Biochemist: The target is a DUF4276 family protein from the Terrabacteria group, possibly just one domain of it. Its site spans helices, strands and neighboring loops.

The target sequence: MNVLIIPEDFSKDQYILKPIIEALFKYLGLESTKVKVRVCQDPRLAGYVEALKWERIEKIINRYKSKIDIFILCVDRDGNEPRKKILDNLEEQAANILGTDQLFVAENAWQEVEVWLLAGH

The starting binder, an 89-residue minibinder: DLDEFFKFFEKVFKNHPKVGKLFKDFFEYMPEAVKKKPTLKSIAVAIRGVLRFLSFASIARKNKNDDELSEEDAKKLIDEVKQEFKKVQ

Folding the sequences together gives this model.
Amino acid sequence: MNVLIIPEDFSKDQYILKPIIEALFKYLGLESTKVKVRVCQDPRLAGYVEALKWERIEKIINRYKSKIDIFILCVDRDGNEPRKKILDNLEEQAANILGTDQLFVAENAWQEVEVWLLAGH
Amino acid sequence: DLDEFFKFFEKVFKNHPKVGKLFKDFFEYMPEAVKKKPTLKSIAVAIRGVLRFLSFASIARKNKNDDELSEEDAKKLIDEVKQEFKKVQ
């Protein structure tokens, strides 16, 4: 199973979100040899505004579509209700171009230092 | 390490014990829901649940004086994820 994290901030998502997702798979009982978690480096998004644009997300999905089973977009903000609706629309649009064996998840999450301690690093 | 995770969990919600219990029960629920139907969809729902938990934990840590709102939001978040699990099963 191949997972691609689409970063708003590559460095932050590589050191925060990737270890969290890997820890989740271990908690769910999924072996690390069967699951590969990667952070998208190319194309590189420049902040949350670009991360919310379907045109940018569609480009990334189409580039990695043949290789990735689950795409994860996590935007670093607190619970803004209008942003949740935008993210849900991105998920609907992604579902229209992904196969039945592929998924796109978009969520709004705070990634703070205390959360890094949860990742066990 | 699950022990360190639950210690962090208790630390984050020490001022919100009802919210803490809701999420503890939810984290015990998730592995069983995934095992029932171990598909990509079930795994994606589990990912969504963890991301929503992290967002809520950060907000709860900052909003000490908003206990009732935090509990209602926690219940809504958990129920939405549980409904997604039921939908994919």
């Amino acid at each position: 199973m191949n997972v691609l994290i689409i970063p708003e901030d590559f460095s932050k998502d590589q050191y925060i979100l990737k270890p969290i997702i890997e820890a989740l798979f271990k908690y769910l009982g999924l072996e690390s040899t069967k699951v590969k978690v990667r952070v998208c480096q190319d194309p590189r998004l420049a902040g949350y505004v670009e991360a919310l644009k379907w045109e940018r997300i569609e480009k990334i999905i189409n580039r990695y579509k043949s290789k990735i089973d689950i795409f994860i977009l996590c935007v670093d903000r607190d619970g803004n209700e209008p942003r949740k609706k935008i993210l849900d629309n991105l998920e609907e649009q992604a579902a229209n171009i992904l196969g039945t064996d592929q998924l796109f998840v978009a969520e709004n999450a705070w990634q703070e230092v205390e959360v890094w301690l949860l990742a066990g690093h | 390490d699950l022990d360190e995770f639950f210690k962090f969990f208790e630390k984050v919600f020490k001022n919100h014990p009802k919210v803490g219990k809701l999420f503890k029960d939810f984290f015990e629920y998730m592995p069983e829901a995934v095992k029932k139907k171990p598909t990509l969809k079930s795994i994606a729902v589990a990912i969504r649940g963890v991301l929503r938990f992290l967002s809520f934990a950060s907000i709860a840590r900052k909003n000490k004086n908003d206990d009732e709102l935090s509990e209602e939001d926690a219940k809504k978040l958990i129920d939405e994820v549980k409904q997604e699990f039921k939908k994919v099963q």

Structural biologist: Every structure here, and every verdict on whether a change helps, hurts or preserves binding, is computed rather than measured.

Biochemist: What do R52W and K62G do, both in the binder's third helix? R52 forms a salt bridge with target E107 near the like-charged K84, and K62 touches target W110 and pairs with E112.

Structural biologist: The modelled interaction is about the same, so neither stays. W52 hydrogen-bonds to target E107, while G62 has no steady contact. Relieved repulsion may offset the lost salt bridges.

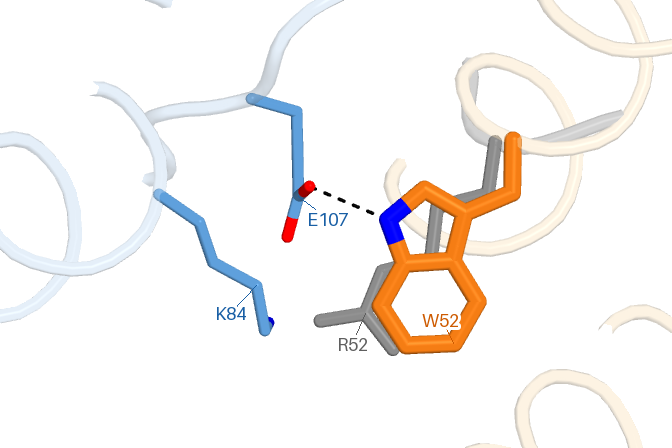
R52W beside target K84 and E107, with the old side chain gray, the new one orange and target residues blue. The close-ups each come from a single predicted structure, whose polar contacts are dashed; the discussion ignores those that don't recur across predictions.

Biochemist: And E4F with F27W? E4, in the first helix, has no steady target contact. F27, in the second, rests against target Y27 and makes a backbone hydrogen bond to it.

Structural biologist: The modelled interaction gets stronger, making this the best design so far. W27 keeps both contacts, and F4 finds no steady partner. The larger ring may cover the target tyrosine better, but the contacts don't reveal which change helps.

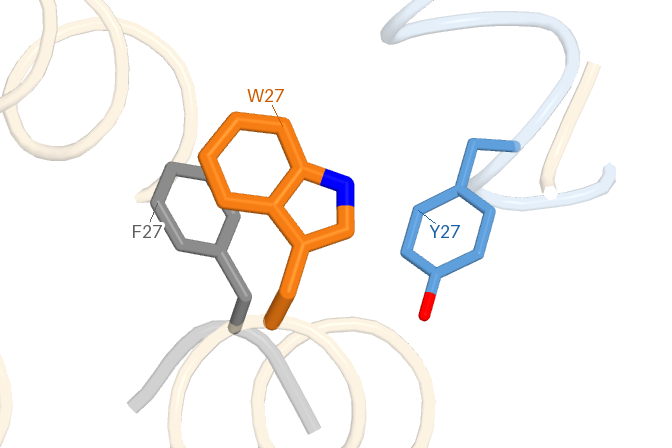
F27W beside target Y27.

Biochemist: What about F5I and K62N? In the best design so far, F5 lies against target A23 and L24, and K62 pairs with target E112.

Structural biologist: The modelled interaction holds level, and both are dropped. I5 touches target I20 and A23, while N62 loses the salt bridge, which again seems dispensable.

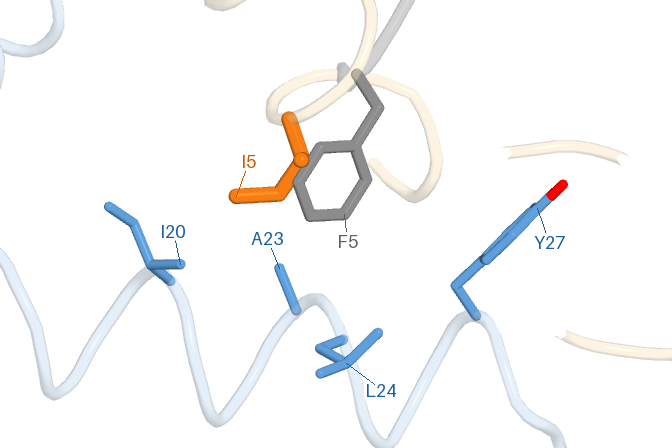
F5I with target I20, A23, L24 and Y27.

Biochemist: Take M30L and L54V. M30 grazes target L24 and L28, and L54 sits against target I20 and W110.

Structural biologist: The modelled interaction hardly moves, so neither is kept. L30 remains marginal, and V54 meets target I20 and W116, probably exchanging one nonpolar contact for a comparable one.

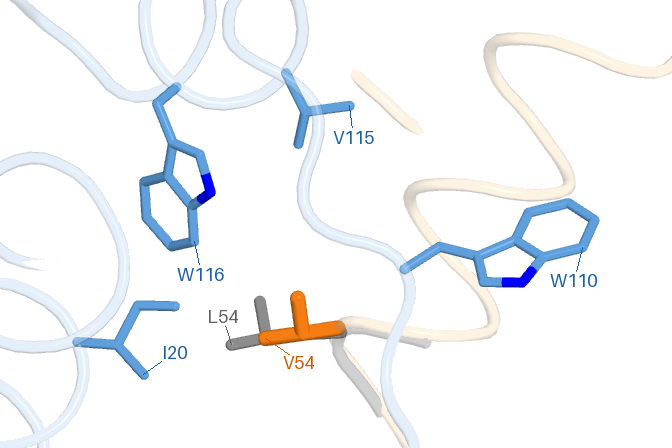
L54V with target I20, W110, V115 and W116.

Biochemist: How do I59E and R61K fare? I59 just brushes target R77, and R61 leans on target L118.

Structural biologist: They leave the modelled interaction much as it is, and are set aside. E59 gains a salt bridge to target R77, but K61 has no steady contact. Gain and loss may cancel.

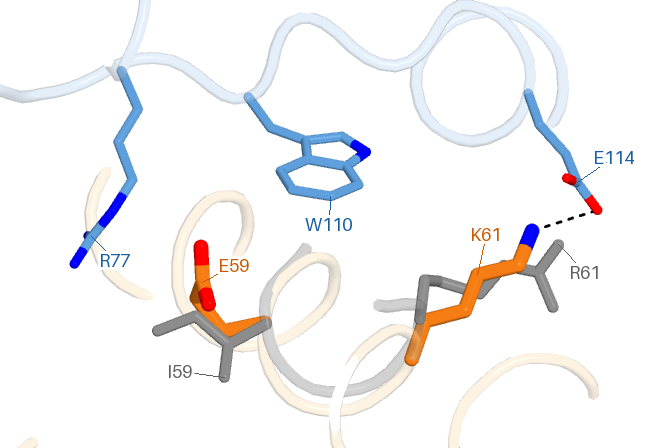
R61K and I59E with target R77, W110 and E114, the old binder laid onto the new pose.

Biochemist: What about L40Y and I47Y, in the third helix? L40 touches target M1, I70, D101 and L103, and I47 nestles against target F25, I70 and I72.

Structural biologist: The modelled interaction gets much weaker, and both are rejected. The binder cannot be placed reliably, so new contacts are unknown. One or both tyrosines may be too bulky.

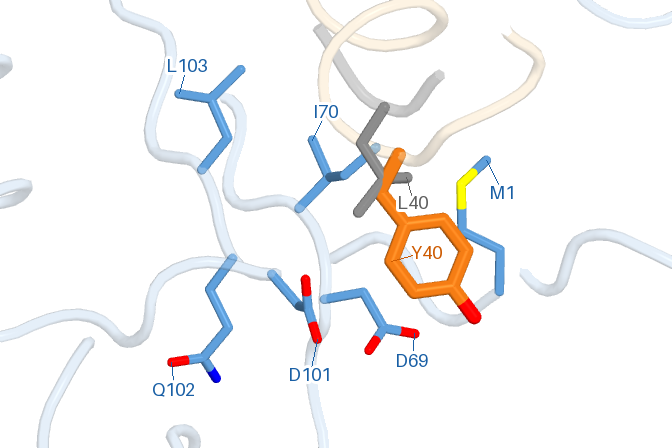
L40Y with target M1, D69, I70, D101, Q102 and L103.

Biochemist: And P31Y with I47F? P31, in the second helix, contacts target Y27 and L28, while I47 has those same nonpolar neighbors.

Structural biologist: Here the modelled interaction is far weaker, so neither stays. Y31 holds only target L28. F47 reaches target V3, I21, F25 and I72, and binder W27 loses its backbone hydrogen bond. A ring at 47 may push the binder out of position, which would fit the tyrosine result, though neither appears alone.

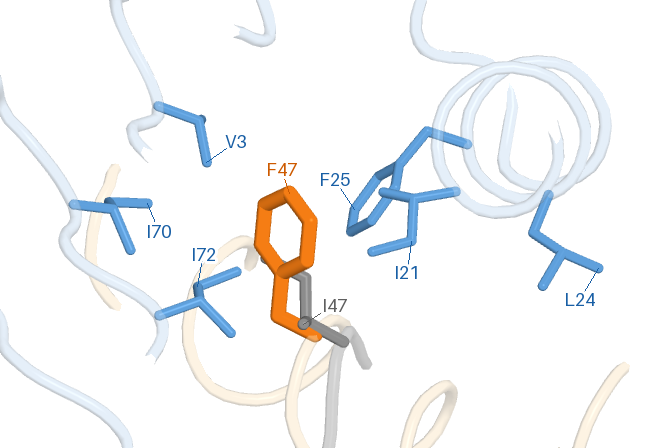
I47F with target V3, I21, L24, F25, I70 and I72.

Biochemist: What happens with M30W and I43M? M30 skims target L24 and L28, and I43 fits against target M1, F25 and L30.

Structural biologist: The modelled interaction weakens, and the pair is discarded. M43 keeps those neighbors, W30 only grazes target L24, and binder P31 loses target L28. Extra bulk at 30 or flexibility at 43 could be responsible.

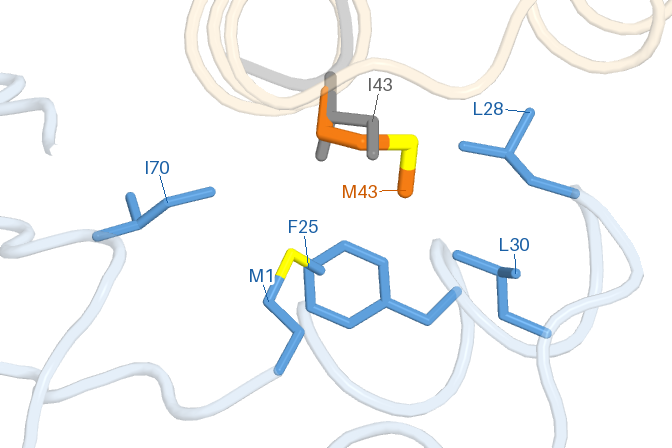
I43M with target M1, F25, L28, L30 and I70.

Biochemist: Consider L2F and L40V. L2 rests on target Y27, and L40 on target M1, I70, D101 and L103.

Structural biologist: The modelled interaction is essentially unchanged, so neither is adopted. F2 keeps target Y27, and V40 touches target D69, I70, D101 and Q102. Binder I43 and A44 pick up contacts, perhaps compensating for the smaller side chain.

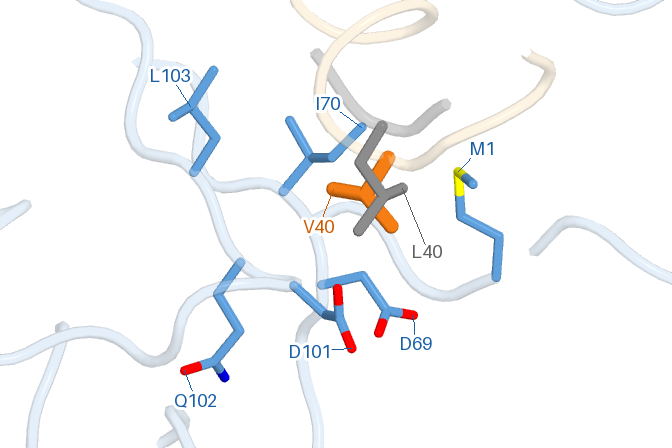
L40V with target M1, D69, I70, D101, Q102 and L103.

Biochemist: And D1W with K41V? D1, at the binder's tip, forms a salt bridge with target K26, while K41 scarcely reaches target L103.

Structural biologist: The modelled interaction gets weaker, and both go. W1 lies on target P19, and V41 on target L103. These nonpolar contacts may not repay the lost charge pair.

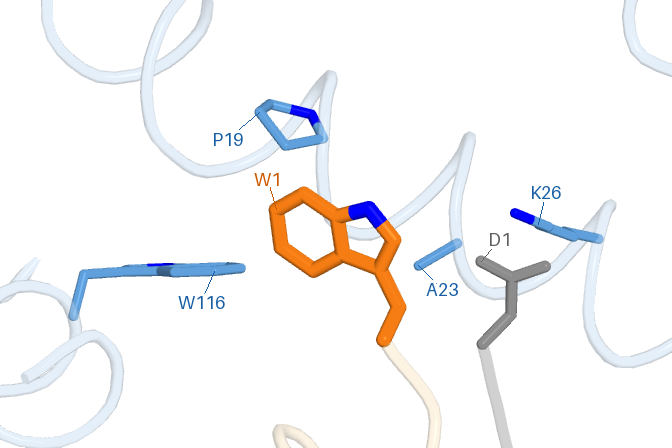
D1W with target P19, A23, K26 and W116.

Biochemist: What of F4M and L40M? F4 has no steady partner, and L40 still contacts target M1, I70, D101 and L103.

Structural biologist: A weaker modelled interaction rules them out. M4 reaches target H121, and M40 touches target D69 and I70. Binder positions 40 and 43 both lose target M1, which may contribute.

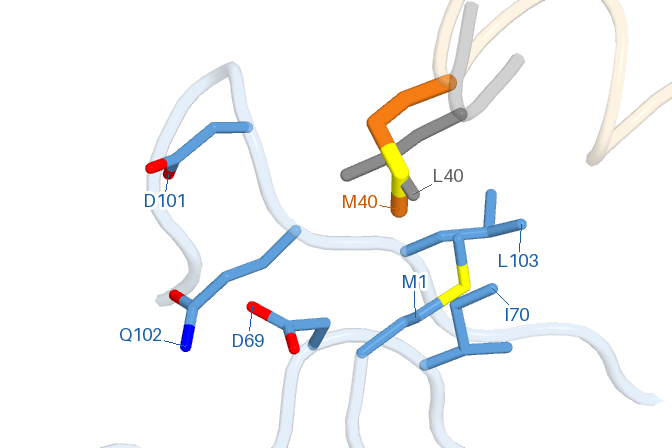
L40M with target M1, D69, I70, D101, Q102 and L103.

Biochemist: How about V50L and S55E, in the third helix? V50 touches target L24, and S55 lightly brushes target N108, A109 and W110.

Structural biologist: The modelled interaction strengthens, and this becomes the best design so far. L50 spans target I20, I21 and L24, while E55 meets target N108 and forms a salt bridge with R77. Fuller nonpolar packing and complementary charge are both plausible reasons, and can't be separated.

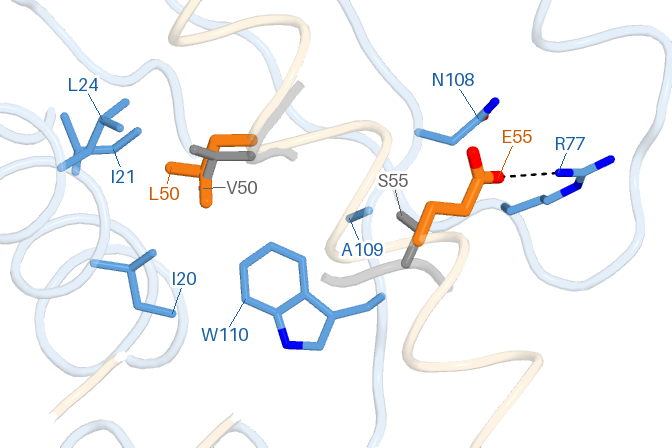
S55E and V50L with target I20, I21, L24, R77, N108, A109 and W110.

Biochemist: What do W27Y and K41E do? W27 has its packing and backbone hydrogen bond with target Y27, and K41 now lies against target L103.

Structural biologist: They make the modelled interaction weaker and are not kept. The binder's new tyrosine preserves both contacts, but E41 only skims target T100 and L103, and binder A44 loses L103. The smaller ring or looser packing might explain it.

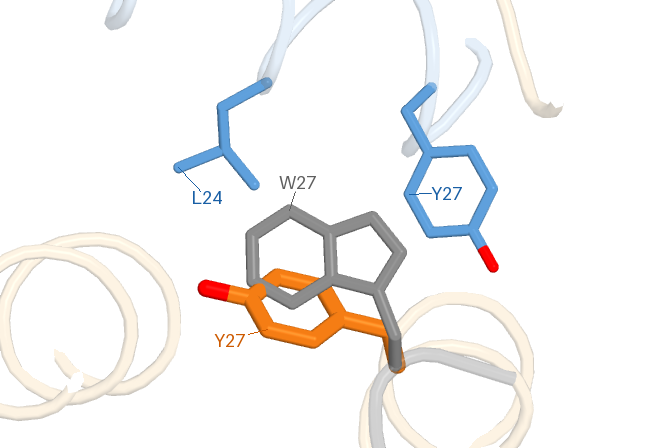
W27Y with target L24 and Y27.

Biochemist: And P31R with L40H? In the best design so far, P31 touches target Y27, and L40 touches target M1, D69, I70 and L103.

Structural biologist: The modelled interaction gets stronger, so both carry forward. R31 lies along target Y27 and L28. H40 keeps target M1 and D69 and hydrogen-bonds to the backbone of target D101. Histidine may suit this partly polar edge, though arginine's long chain could matter as much.

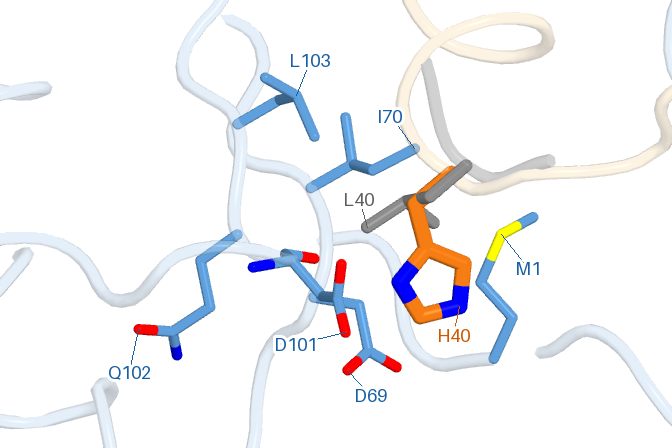
L40H with target M1, D69, I70, D101, Q102 and L103.

Biochemist: Take K41L and R61Y. K41 contacts target L103, and R61 hardly reaches target E112.

Structural biologist: There is no real shift in the modelled interaction, and neither stays. L41 touches target D101, and Y61 has no steady contact, suggesting that nonpolar bulk adds little here.

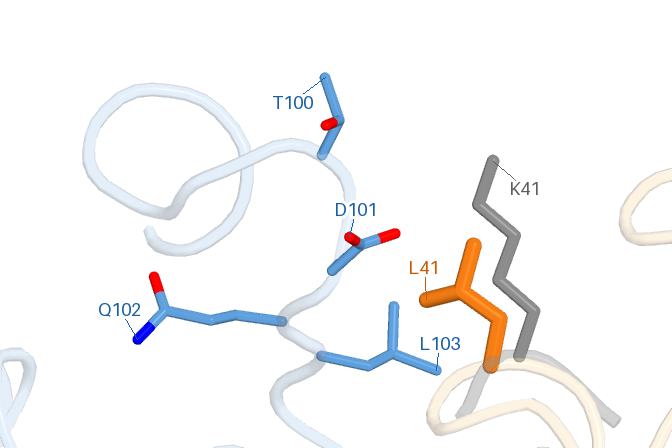
K41L with target T100, D101, Q102 and L103.

Biochemist: What about V12I and R48Y? V12 has no steady target contact. R48 lies on target V105 and forms salt bridges with E91 and E107.

Structural biologist: The modelled interaction stays about even, so both are dropped. I12 finds no partner, and Y48 only grazes target V105 and E107. The contacts don't explain why losing the salt bridges costs so little.

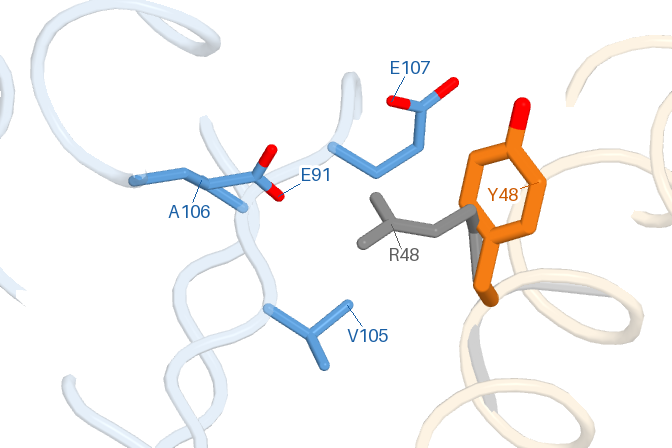
R48Y with target E91, V105, A106 and E107.

Biochemist: Which design is best overall?

Structural biologist: The one carrying E4F, F27W, P31R, L40H, V50L and S55E. Its modelled interaction is much stronger than the starting binder's, and its interface is confidently predicted.

Its sequence: DLDFFFKFFEKVFKNHPKVGKLFKDFWEYMREAVKKKPTHKSIAVAIRGLLRFLEFASIARKNKNDDELSEEDAKKLIDEVKQEFKKVQ

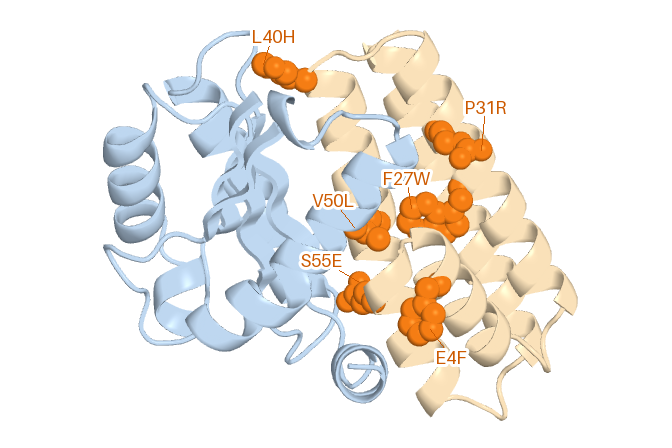
The final complex, target pale blue and binder pale orange, with side chains that differ from the start as orange spheres.

Biochemist: So what does this target want from a binder?

Structural biologist: The predictions favor a third helix with aliphatic side chains at its center: I43 and I47 against target F25 and I70, and L50 and L54 against target I20. Around that core, they favor histidine at binder position 40 by the target's D101 backbone, glutamate at 55 facing target R77, and tryptophan at 27 and arginine at 31 against target Y27. Binder R48, R52 and K62 form salt bridges but appear replaceable.

The predictions argue most strongly against aromatic rings at binder position 47. They also discourage methionine at 40 or 43, tryptophan at 30, tyrosine at 27 and giving up D1's pairing with target K26. All these changes come in pairs, so each individual preference remains an inference.